# Redesigning an antibody against a Kribbella cupin

The target is a cupin domain-containing protein from Kribbella.

Target sequence: MTNEPIDLRAVLATFDDLWNPRIAARINDYDIRVTHVKGSYIWHVHDSTDELFLTLDGDFNIAVRDPDERVISLPAGSLFVVPKGIYHRPFSDGGAQILVMDPANTPTTGDTHDPLPDHIQTHTGIEL

Starting antibody Fv, with the heavy and light chains each numbered sequentially: VH: QVQLLQSGAELVRPGASVTLSCKASGYDLPAFWMHWVKQTPVRGLDWIGAFIAYNDKTASNQKVKGRAILTADKSSSTAYMELRSLTSEDSAVYYCTRLSIFEGENVWGTGTTVTVSS VL: DVLMTQTPLSLPVSLGGQASISCRSSQSLVDSNGNTYLEWYLQKPGQSPKLLIYKVSNRDSGVPDRFSGSGSGTDFTLKISRVETEDLGVYYCFQRSGPVKTFGGGTKLEIK

Predicted complex (target, then binder):
């Protein structure tokens, strides 16, 4: 067996940019992605895939539209699965470290999204 | 910049229908609930309902059920409210608005005055 | 539907004075996630409503700090210190915690 335990805090310590997830591991056809976040992301939606969020540390929230705009608070150690077809906007006023689980090649900005601000770019996770 | 541009004033007869338009610019209209609000001097502001074009869902006040039809055209980024079977009680200013829980992202249209003549 | 009872209906104040507007809901506005979606709007003459306060106590962008919101559950208050002529108009509380959104009846702020 060639796999080793992955220290997610150690992975997160290798970079400090925001909203740019690294692929820490793969399981079946899914990526396990980790990232630093602060401020607000964009409203976006995945038409055909669920998206898992888990807070590793810090103050993390997800705004959703279903049917009204609501905030889902995710304290450290909590997870939430945003169902497919639900618009959502992750945000953290104080900053957080999170884990996101998506199918491989899922765009970070979803299938439909708001116009991208300069600091947010579309990709499918960054290889380590 | 985000803007909501509403159609011009309407003078209509009782029993007729009217369609009000609200053109959204600067954002992706289908992604957001578009709300409609009625204003009269007596009652002030009254929420009518909302529509989201992404999945064609409607929420509305029961008082207007069946009389207010909310739609949108994704290609023109325009929301619509059709008011049917008008009476003098429908004379009002009607606003479209994008409501938001994020600072600085709440947007209101300029309002459309509807006058139902006696 | 959630009834929003707003008092007073008319509020005369002196320039530089303080104003306090009350809003009471017929049921708790705390949702299942612990959030309270209570907002305050100002509508100046001839203008569209403008958001002042969201989620009970948060000022919207550009709103002066002389505006403050407070309250919980069913009882909410908007306070205005050092009232200025630009503050004149009708104030509305608004709840979007429930599926049917409702406004208070409005409070007209005017100089006495």
């Amino acid at each position: 067996m060639t796999n080793e335990p992955i220290d997610l805090r150690a992975v997160l310590a290798t970079f400090d940019d925001l909203w740019n997830p690294r692929i820490a591991a793969r399981i079946n056809d899914y990526d396990i992605r980790v990232t630093h976040v602060k401020g607000s992301y964009i409203w976006h939606v995945h038409d055909s895939t669920d998206e898992l969020f888990l807070t590793l540390d810090g103050d993390f929230n997800i705004a959703v539209r279903d049917p009204d705009e609501r905030v889902i608070s995710l304290p450290a150690g909590s997870l939430f699965v945003v169902p497919k077809g639900i618009y959502h906007r992750p945000f953290s006023d104080g900053g957080a470290q999170i884990l996101v689980m998506d199918p491989a090649n899922t765009p970070t900005t979803g299938d439909t999204h708001d116009p991208l601000p300069d600091h947010i770019q579309t990709h499918t996770g960054i290889e380590l | 910049q985000v803007q909501l541009l509403q159609s011009g004033a309407e003078l209509v007869r009782p029993g007729a229908s009217v369609t009000l338009s609200c053109k959204a610019s600067g954002y992706d209209l289908p992604a957001f609930w578009m709300h409609w609000v009625k204003q009269t001097p007596v009652r002030g502001l009254d929420w009518i309902g909302a529509f989201i074009a992404y999945n064609d869902k409607t929420a509305s006040n029961q008082k207007v059920k069946g009389r207010a039809i909310l739609t949108a055209d994704k290609s023109s980024s325009t929301a619509y409210m059709e008011l049917r079977s008008l009476t003098s009680e429908d004379s009002a200013v009607y606003y479209c608005t994008r409501l938001s829980i994020f600072e600085g992202e709440n947007v209101w249209g300029t309002g459309t005055t509807v006058t139902v003549s006696s | 539907d959630v009834l929003m009872t707003q008092t007073p209906l008319s509020l005369p104040v002196s320039l530089g004075g303080q104003a306090s507007i009350s809003c009471r809901s017929s049921q708790s506005l705390v949702d299942s996630n612990g959030n309270t979606y209570l907002e305050w709007y100002l509508q100046k003459p001839g203008q569209s409503p403008k958001l002042l306060i969201y989620k009970v106590s948060n000022r919207d962008s550009g709103v002066p700090d002389r505006f403050s919101g407070s309250g919980s559950g069913t009882d909410f208050t908007l306070k205005i210190s050092r009232v200025e002529t630009e503050d004149l108009g009708v104030y509305y509380c608004f709840q979007r915690s429930g599926p049917v959104k409702t406004f208070g009846g409005g409070t007209k702020l005017e100089i006495k």

Every structure and binding outcome here comes from prediction, and nothing has been measured.

Trial 1. The first swap is heavy Ala31→Trp in CDR-H1, where alanine rests against target Tyr87 and hydrogen-bonds through its backbone to target Arg65. Predicted affinity falls, so the starting antibody remains the working design. The variant has no reliable modelled placement, but a bulky indole probably does not fit where a methyl group sat.

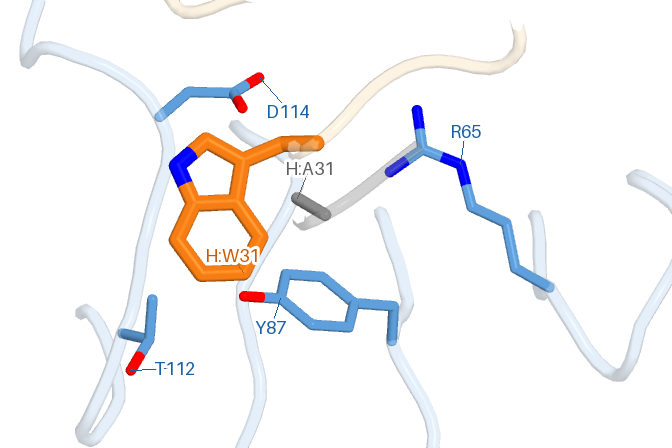
Heavy Ala31→Trp beside target Arg65 and Tyr87, with the old side chain gray, the new one orange and target residues blue. Here and below, any dashes link polar atoms that lie close in one sampled model; some don't hold up in repeat predictions, and the text doesn't count them.

Trial 2. Light Ser97→Tyr/Lys101→Asn changes CDR-L3, where the serine has no consistent target contact and the lysine forms a salt bridge with target Asp68. The pair scores about level with the working design and is set aside. Tyr97 finds no steady partner and Asn101 only grazes Asp68. Light Arg96 picks up a salt bridge to that aspartate, which may offset the loss.

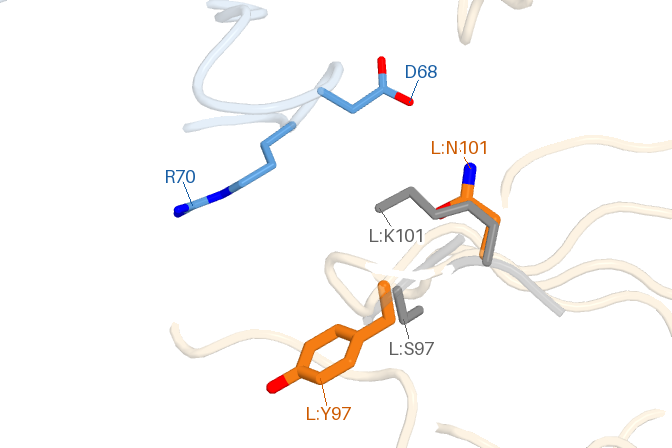
Light Ser97→Tyr/Lys101→Asn near target Asp68 and Arg70.

Trial 3. Heavy Phe32→Leu/Trp33→Tyr shrinks neighboring aromatics in CDR-H1. Phe32 lies against target Trp43, Arg65 and Asp114, while Trp33 covers target Pro67 and hydrogen-bonds to its backbone. Predicted affinity hardly moves, and neither swap is kept. Leucine just brushes Arg65, and tyrosine holds Pro67 without the hydrogen bond, suggesting that the lost contacts contribute little at this stage.

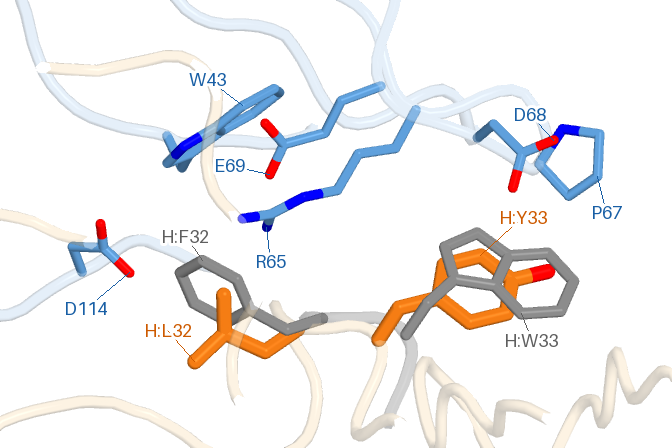
Heavy Phe32→Leu/Trp33→Tyr with target Trp43, Arg65, Pro67 and Asp114.

Trial 4. Heavy Lys57→Glu/light Ser97→Arg alters charge in CDR-H2 and CDR-L3. The lysine makes glancing contact with target Asp66, and the serine has no regular partner. The modelled interaction gets much weaker, with no dependable docking. Glutamate may repel Asp66, or arginine may crowd an already basic light-chain loop, but the pair cannot separate these explanations.

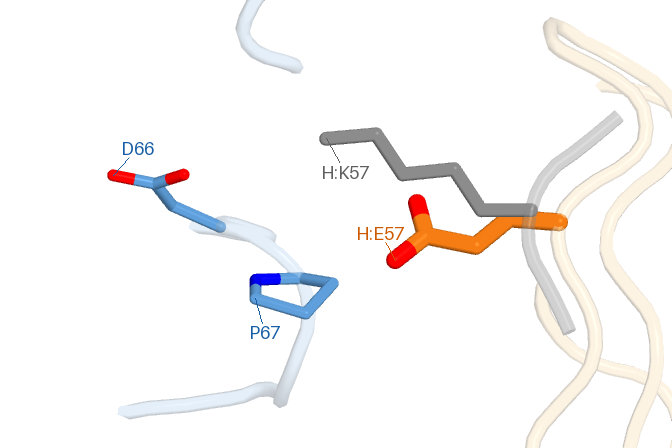
Heavy Lys57→Glu near target Asp66 and Pro67.

Trial 5. Next comes heavy Ser100→Met/light Tyr37→Asn. The CDR-H3 serine skims target Glu69, while the CDR-L1 tyrosine leans on target Arg70 and hydrogen-bonds to the backbone of target Val71. This variant scores far below the working design, and its position on the target is uncertain. Asparagine is probably too short to do the tyrosine's job, though the larger methionine could also be responsible.

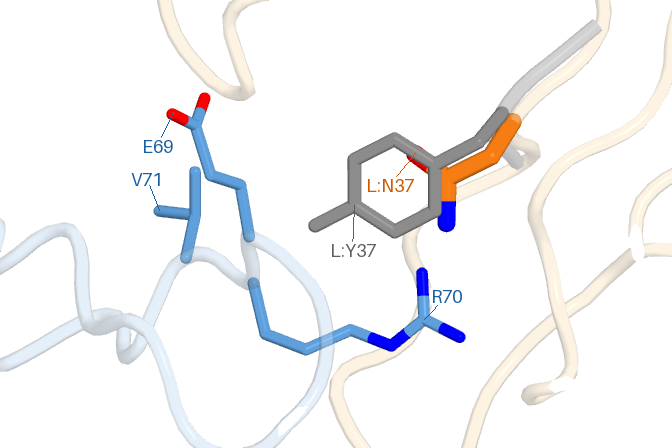
Light Tyr37→Asn, laid onto the earlier design's pose, with target Glu69, Arg70 and Val71.

Trial 6. Heavy Gly104→Asp/light Asn35→Asp puts acids into CDR-H3 and CDR-L1. The glycine has no lasting target contact, and the asparagine hydrogen-bonds to the backbone of target Val71. Predicted affinity falls sharply, and no trustworthy complex emerges. Aspartate lacks the amide that lets asparagine donate a hydrogen bond, and replacing glycine may restrict the heavy-chain loop. Either could explain the drop.

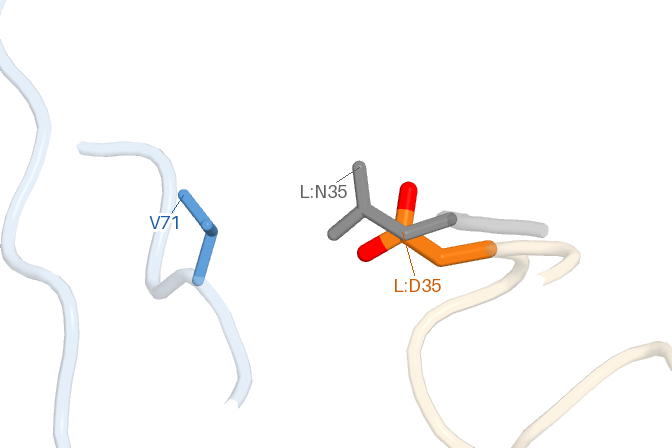
Light Asn35→Asp beside target Val71.

Trial 7. Heavy Phe32→Met replaces the CDR-H1 ring that touches target Trp43, Arg65 and Asp114. The modelled interaction is essentially unchanged, so phenylalanine stays. Methionine retains only the packing against Arg65. Together with the earlier leucine variant, this suggests that the position does not need an aromatic ring.

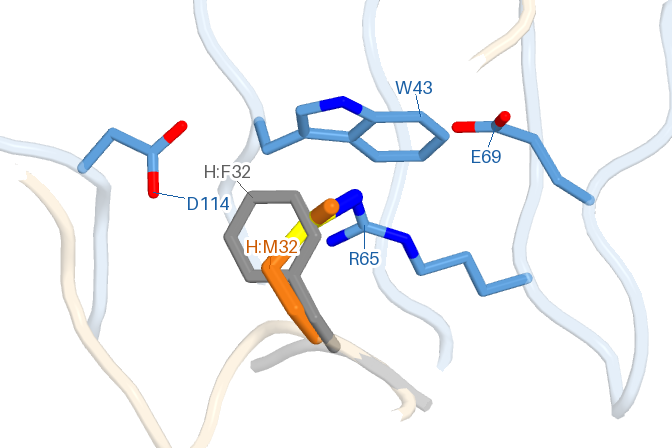
Heavy Phe32→Met among target Trp43, Arg65 and Asp114.

Trial 8. Heavy Ile101→Phe/light Asn35→Tyr adds rings to CDR-H3 and CDR-L1. The isoleucine's backbone hydrogen-bonds to target Glu69, and the asparagine bonds to the main chain of target Val71. The combination is predicted to impair binding severely. Its contacts cannot be read with confidence, but one or both rings may be too large to lie along this target strand.

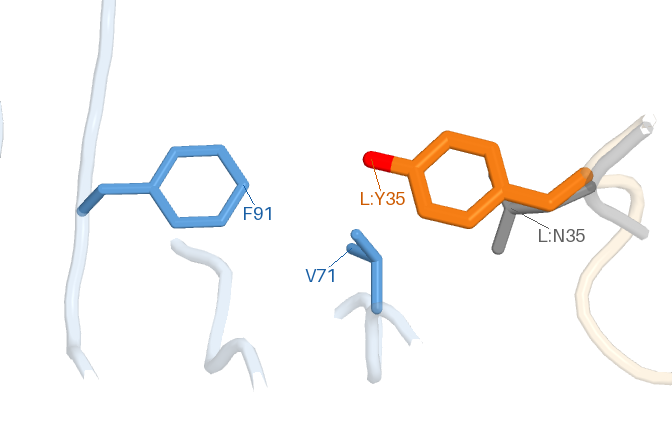
Light Asn35→Tyr, laid onto the earlier design's pose, with target Val71 and Phe91.

Trial 9. Light Tyr37→Phe/Arg96→Ser removes the CDR-L1 hydroxyl that bonds to the backbone of target Val71, along with a CDR-L3 arginine that lightly touches target Glu69. The result scores below the working design and has no well-defined placement. Losing the hydrogen bond is a plausible cause, although the arginine swap may contribute.

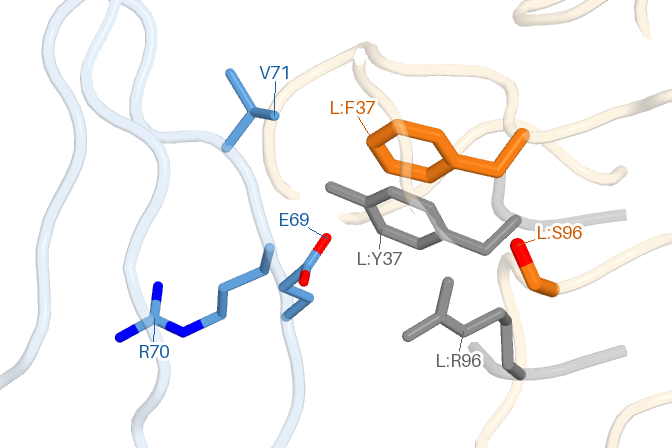
Light Tyr37→Phe/Arg96→Ser with target Glu69, Arg70 and Val71.

Trial 10. Heavy Ile101→Val trims a carbon from the CDR-H3 residue whose backbone bonds to target Glu69. Predicted affinity rises, and this becomes the working design. Valine keeps that bond and now nestles against target Glu69, Arg70 and Val71. Heavy Ser100 and light Arg96 gain hydrogen bonds to Glu69, while heavy Phe32 lets go of target Trp43 and Asp114. The smaller side chain seems to let the loop settle closer to the strand.

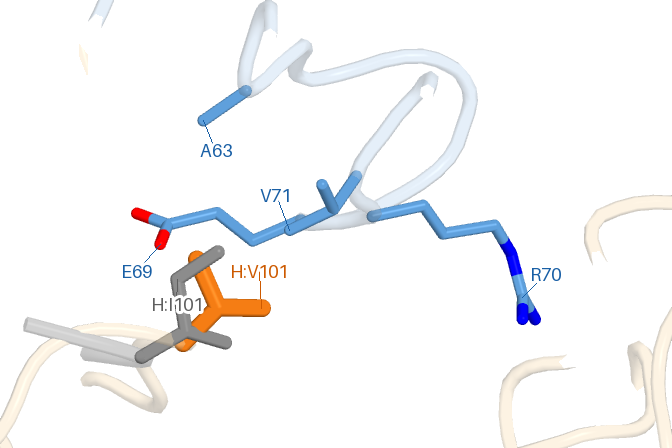
Heavy Ile101→Val with target Ala63, Glu69, Arg70 and Val71.

Trial 11. In CDR-H2, heavy Tyr54→His replaces a ring that contacts target Val45, Gly85 and Tyr87 and hydrogen-bonds to target Asp47. Predicted binding holds steady, and the swap is not adopted. Histidine keeps the Val45, Tyr87 and Asp47 contacts, trades Gly85 for target Thr112, and adds a hydrogen bond to Tyr87. Heavy Asn55 now bonds to the Gly85 backbone. Either polar ring appears to suit these target loops.

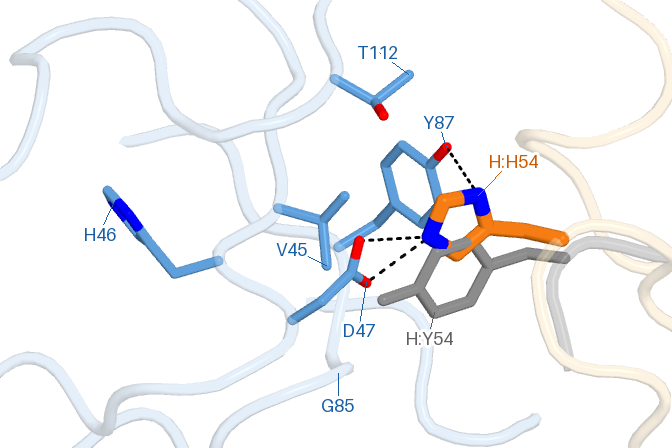
Heavy Tyr54→His among target Val45, Asp47, Gly85, Tyr87 and Thr112.

Trial 12. The swaps are heavy Phe102→Tyr/light Asn33→Ser. The CDR-H3 phenylalanine sits against target Trp43, Ala63, Arg89 and Phe91, and the CDR-L1 asparagine touches target Ile72. The modelled interaction gets much stronger, and both swaps join the working design. Tyr102 now lies against target Glu69, which heavy Val101 releases. Ser33 touches Ile72 and target Ser73, hydrogen-bonding to the latter's backbone. Heavy Trp33 moves its hydrogen bond from the backbone of target Pro67 to that of target Arg65, and heavy His35 takes over at Pro67. The gain may come from this broader resettling, and neither swap can take sole credit.

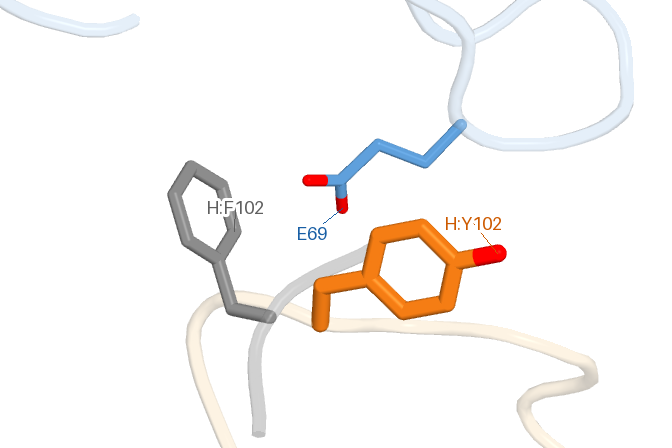
Heavy Phe102→Tyr beside target Glu69, with the old binder laid onto the new pose.

Trial 13. Heavy Ala31→Glu/Tyr54→His changes residues that both touch target Tyr87, with the alanine's backbone also bonding to target Arg65 and the tyrosine to target Asp47. The variant scores on a par with the working design and is passed over. Histidine repeats its earlier contacts. Glutamate adds a salt bridge to Arg65 but comes close to target Asp114, so attraction and repulsion may cancel.

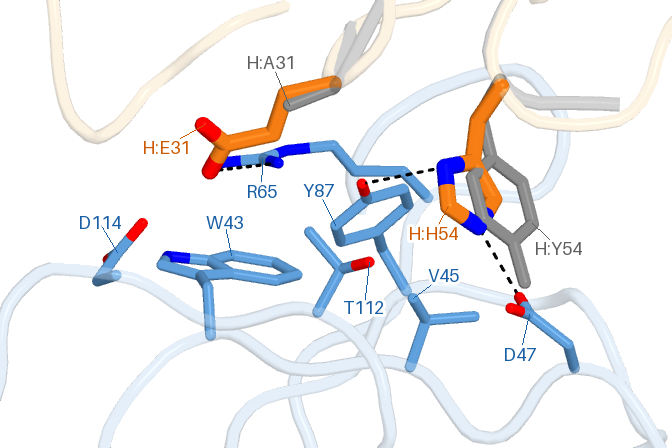
Heavy Ala31→Glu/Tyr54→His with target Asp47, Arg65, Tyr87 and Asp114.

Trial 14. Heavy Ala59→Gly removes a CDR-H2 methyl group that rests on target Pro67. The swap is predicted to impair binding. Glycine makes no stable contact, and heavy His35 loses its hydrogen bond to the proline's backbone. Even a small side chain here apparently helps hold the target loop in place.

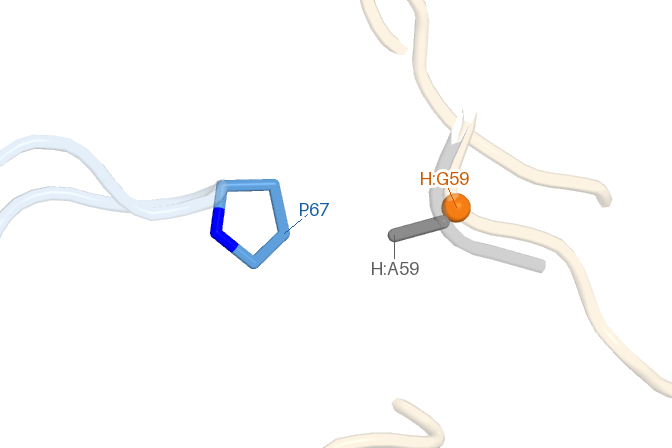
Heavy Ala59→Gly next to target Pro67.

Trial 15. Heavy Tyr54→His/Ala59→Lys revisits the CDR-H2 tyrosine by target Asp47 and Tyr87 and the alanine on target Pro67. This pair scores above the working design and replaces it. Lysine preserves the proline contact and reaches target Asp66 for a salt bridge, while histidine hydrogen-bonds to Asp47 and Tyr87. Heavy Ala50 also meets Pro67. Because histidine made little difference earlier, lysine is the likelier source of the gain, though it is never tested alone.

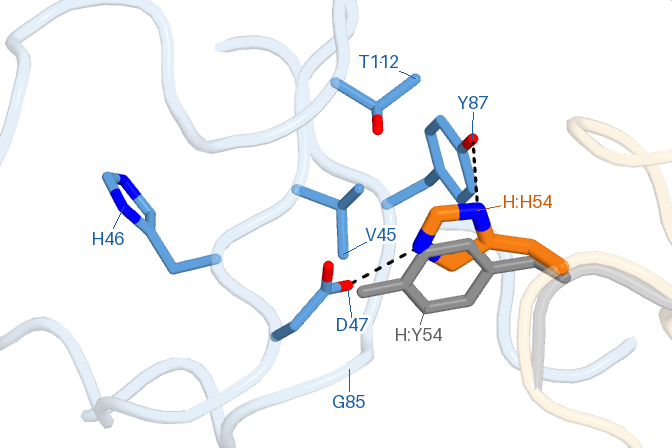
Heavy Tyr54→His with target Val45, Asp47, Tyr87 and Thr112.

Trial 16. Heavy Phe32→Val/Ile52→Leu alters a CDR-H1 contact with target Arg65 and a CDR-H2 contact with target Tyr87. Predicted affinity falls steeply. Leucine still meets Tyr87, but valine loses touch with the target. The hydrogen bonds from heavy Ala31 to Arg65 and from heavy His54 to Tyr87 disappear. Short, branched valine may support Arg65 less well than the longer side chains tried there, or Leu52 may disturb its own loop.

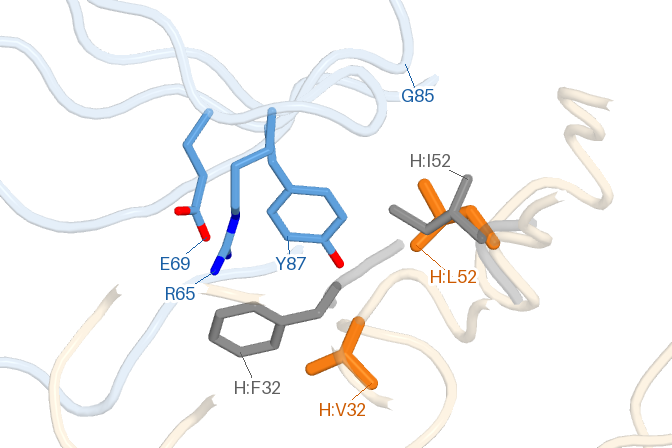
Heavy Phe32→Val/Ile52→Leu with target Arg65, Glu69, Gly85 and Tyr87.

Trial 17. Light Tyr37→Phe, on its own, removes just the hydroxyl from the CDR-L1 residue that lies on target Arg70 and bonds to the backbone of target Val71. The modelled interaction becomes far weaker, and the antibody can no longer be placed reliably. Since phenylalanine retains the ring, the hydroxyl's hydrogen bond looks like an important anchor.

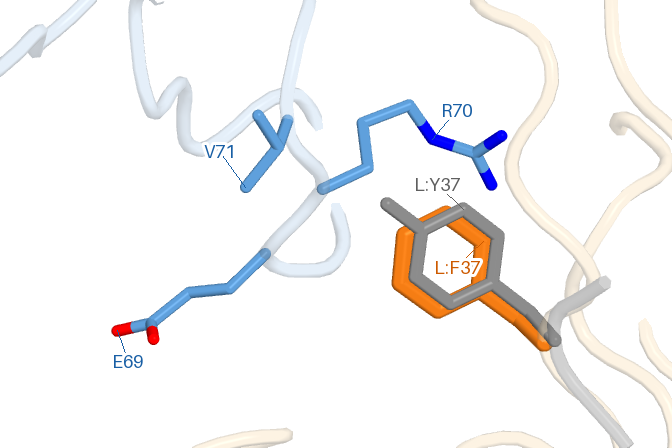
Light Tyr37→Phe, laid onto the earlier design's pose, with target Glu69, Arg70 and Val71.

The best design overall comes from trial 15 and carries heavy Tyr54→His/Ala59→Lys/Ile101→Val/Phe102→Tyr and light Asn33→Ser. It scores far above the starting antibody, and its interface is predicted with confidence.

Final sequence: VH: QVQLLQSGAELVRPGASVTLSCKASGYDLPAFWMHWVKQTPVRGLDWIGAFIAHNDKTKSNQKVKGRAILTADKSSSTAYMELRSLTSEDSAVYYCTRLSVYEGENVWGTGTTVTVSS VL: DVLMTQTPLSLPVSLGGQASISCRSSQSLVDSSGNTYLEWYLQKPGQSPKLLIYKVSNRDSGVPDRFSGSGSGTDFTLKISRVETEDLGVYYCFQRSGPVKTFGGGTKLEIK

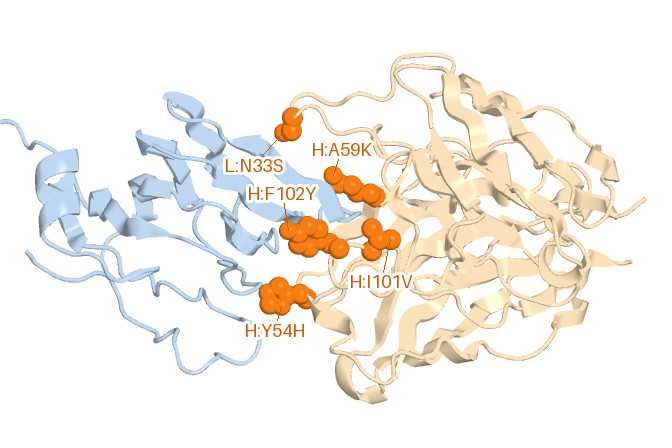
The final complex, with the target pale blue, the binder pale orange and side chains that differ from the start shown as orange spheres.

The predictions favor a binder that follows the target from Arg65 to Ser73 and hydrogen-bonds to its exposed backbone. Light Tyr37 is the clearest case, and light Ser33 and Asn35 and heavy Trp33 and His35 play similar roles. The acidic loop in this stretch suits basic partners, with heavy Lys59 at target Asp66 and light Arg96 and Lys101 at target Asp68. Heavy position 59 also does better with a side chain that can rest on target Pro67.

Around that core, the models prefer compact valine at heavy 101, and favor heavy Tyr102 together with light Ser33. In the final complex, that tyrosine lies against target Val71 and Phe91, while heavy Glu103 pairs with target Arg89. Heavy 54 accepts tyrosine or histidine beside target Asp47 and Tyr87, and heavy 32 accepts phenylalanine or methionine against target Arg65.

The predictions argue directly against tryptophan at heavy 31, glycine at heavy 59 and losing the hydroxyl of light Tyr37. Paired swaps give more tentative warnings about replacing light Asn35, enlarging heavy 100 or 101, shortening heavy 32 to valine, or placing an acid near target Asp66.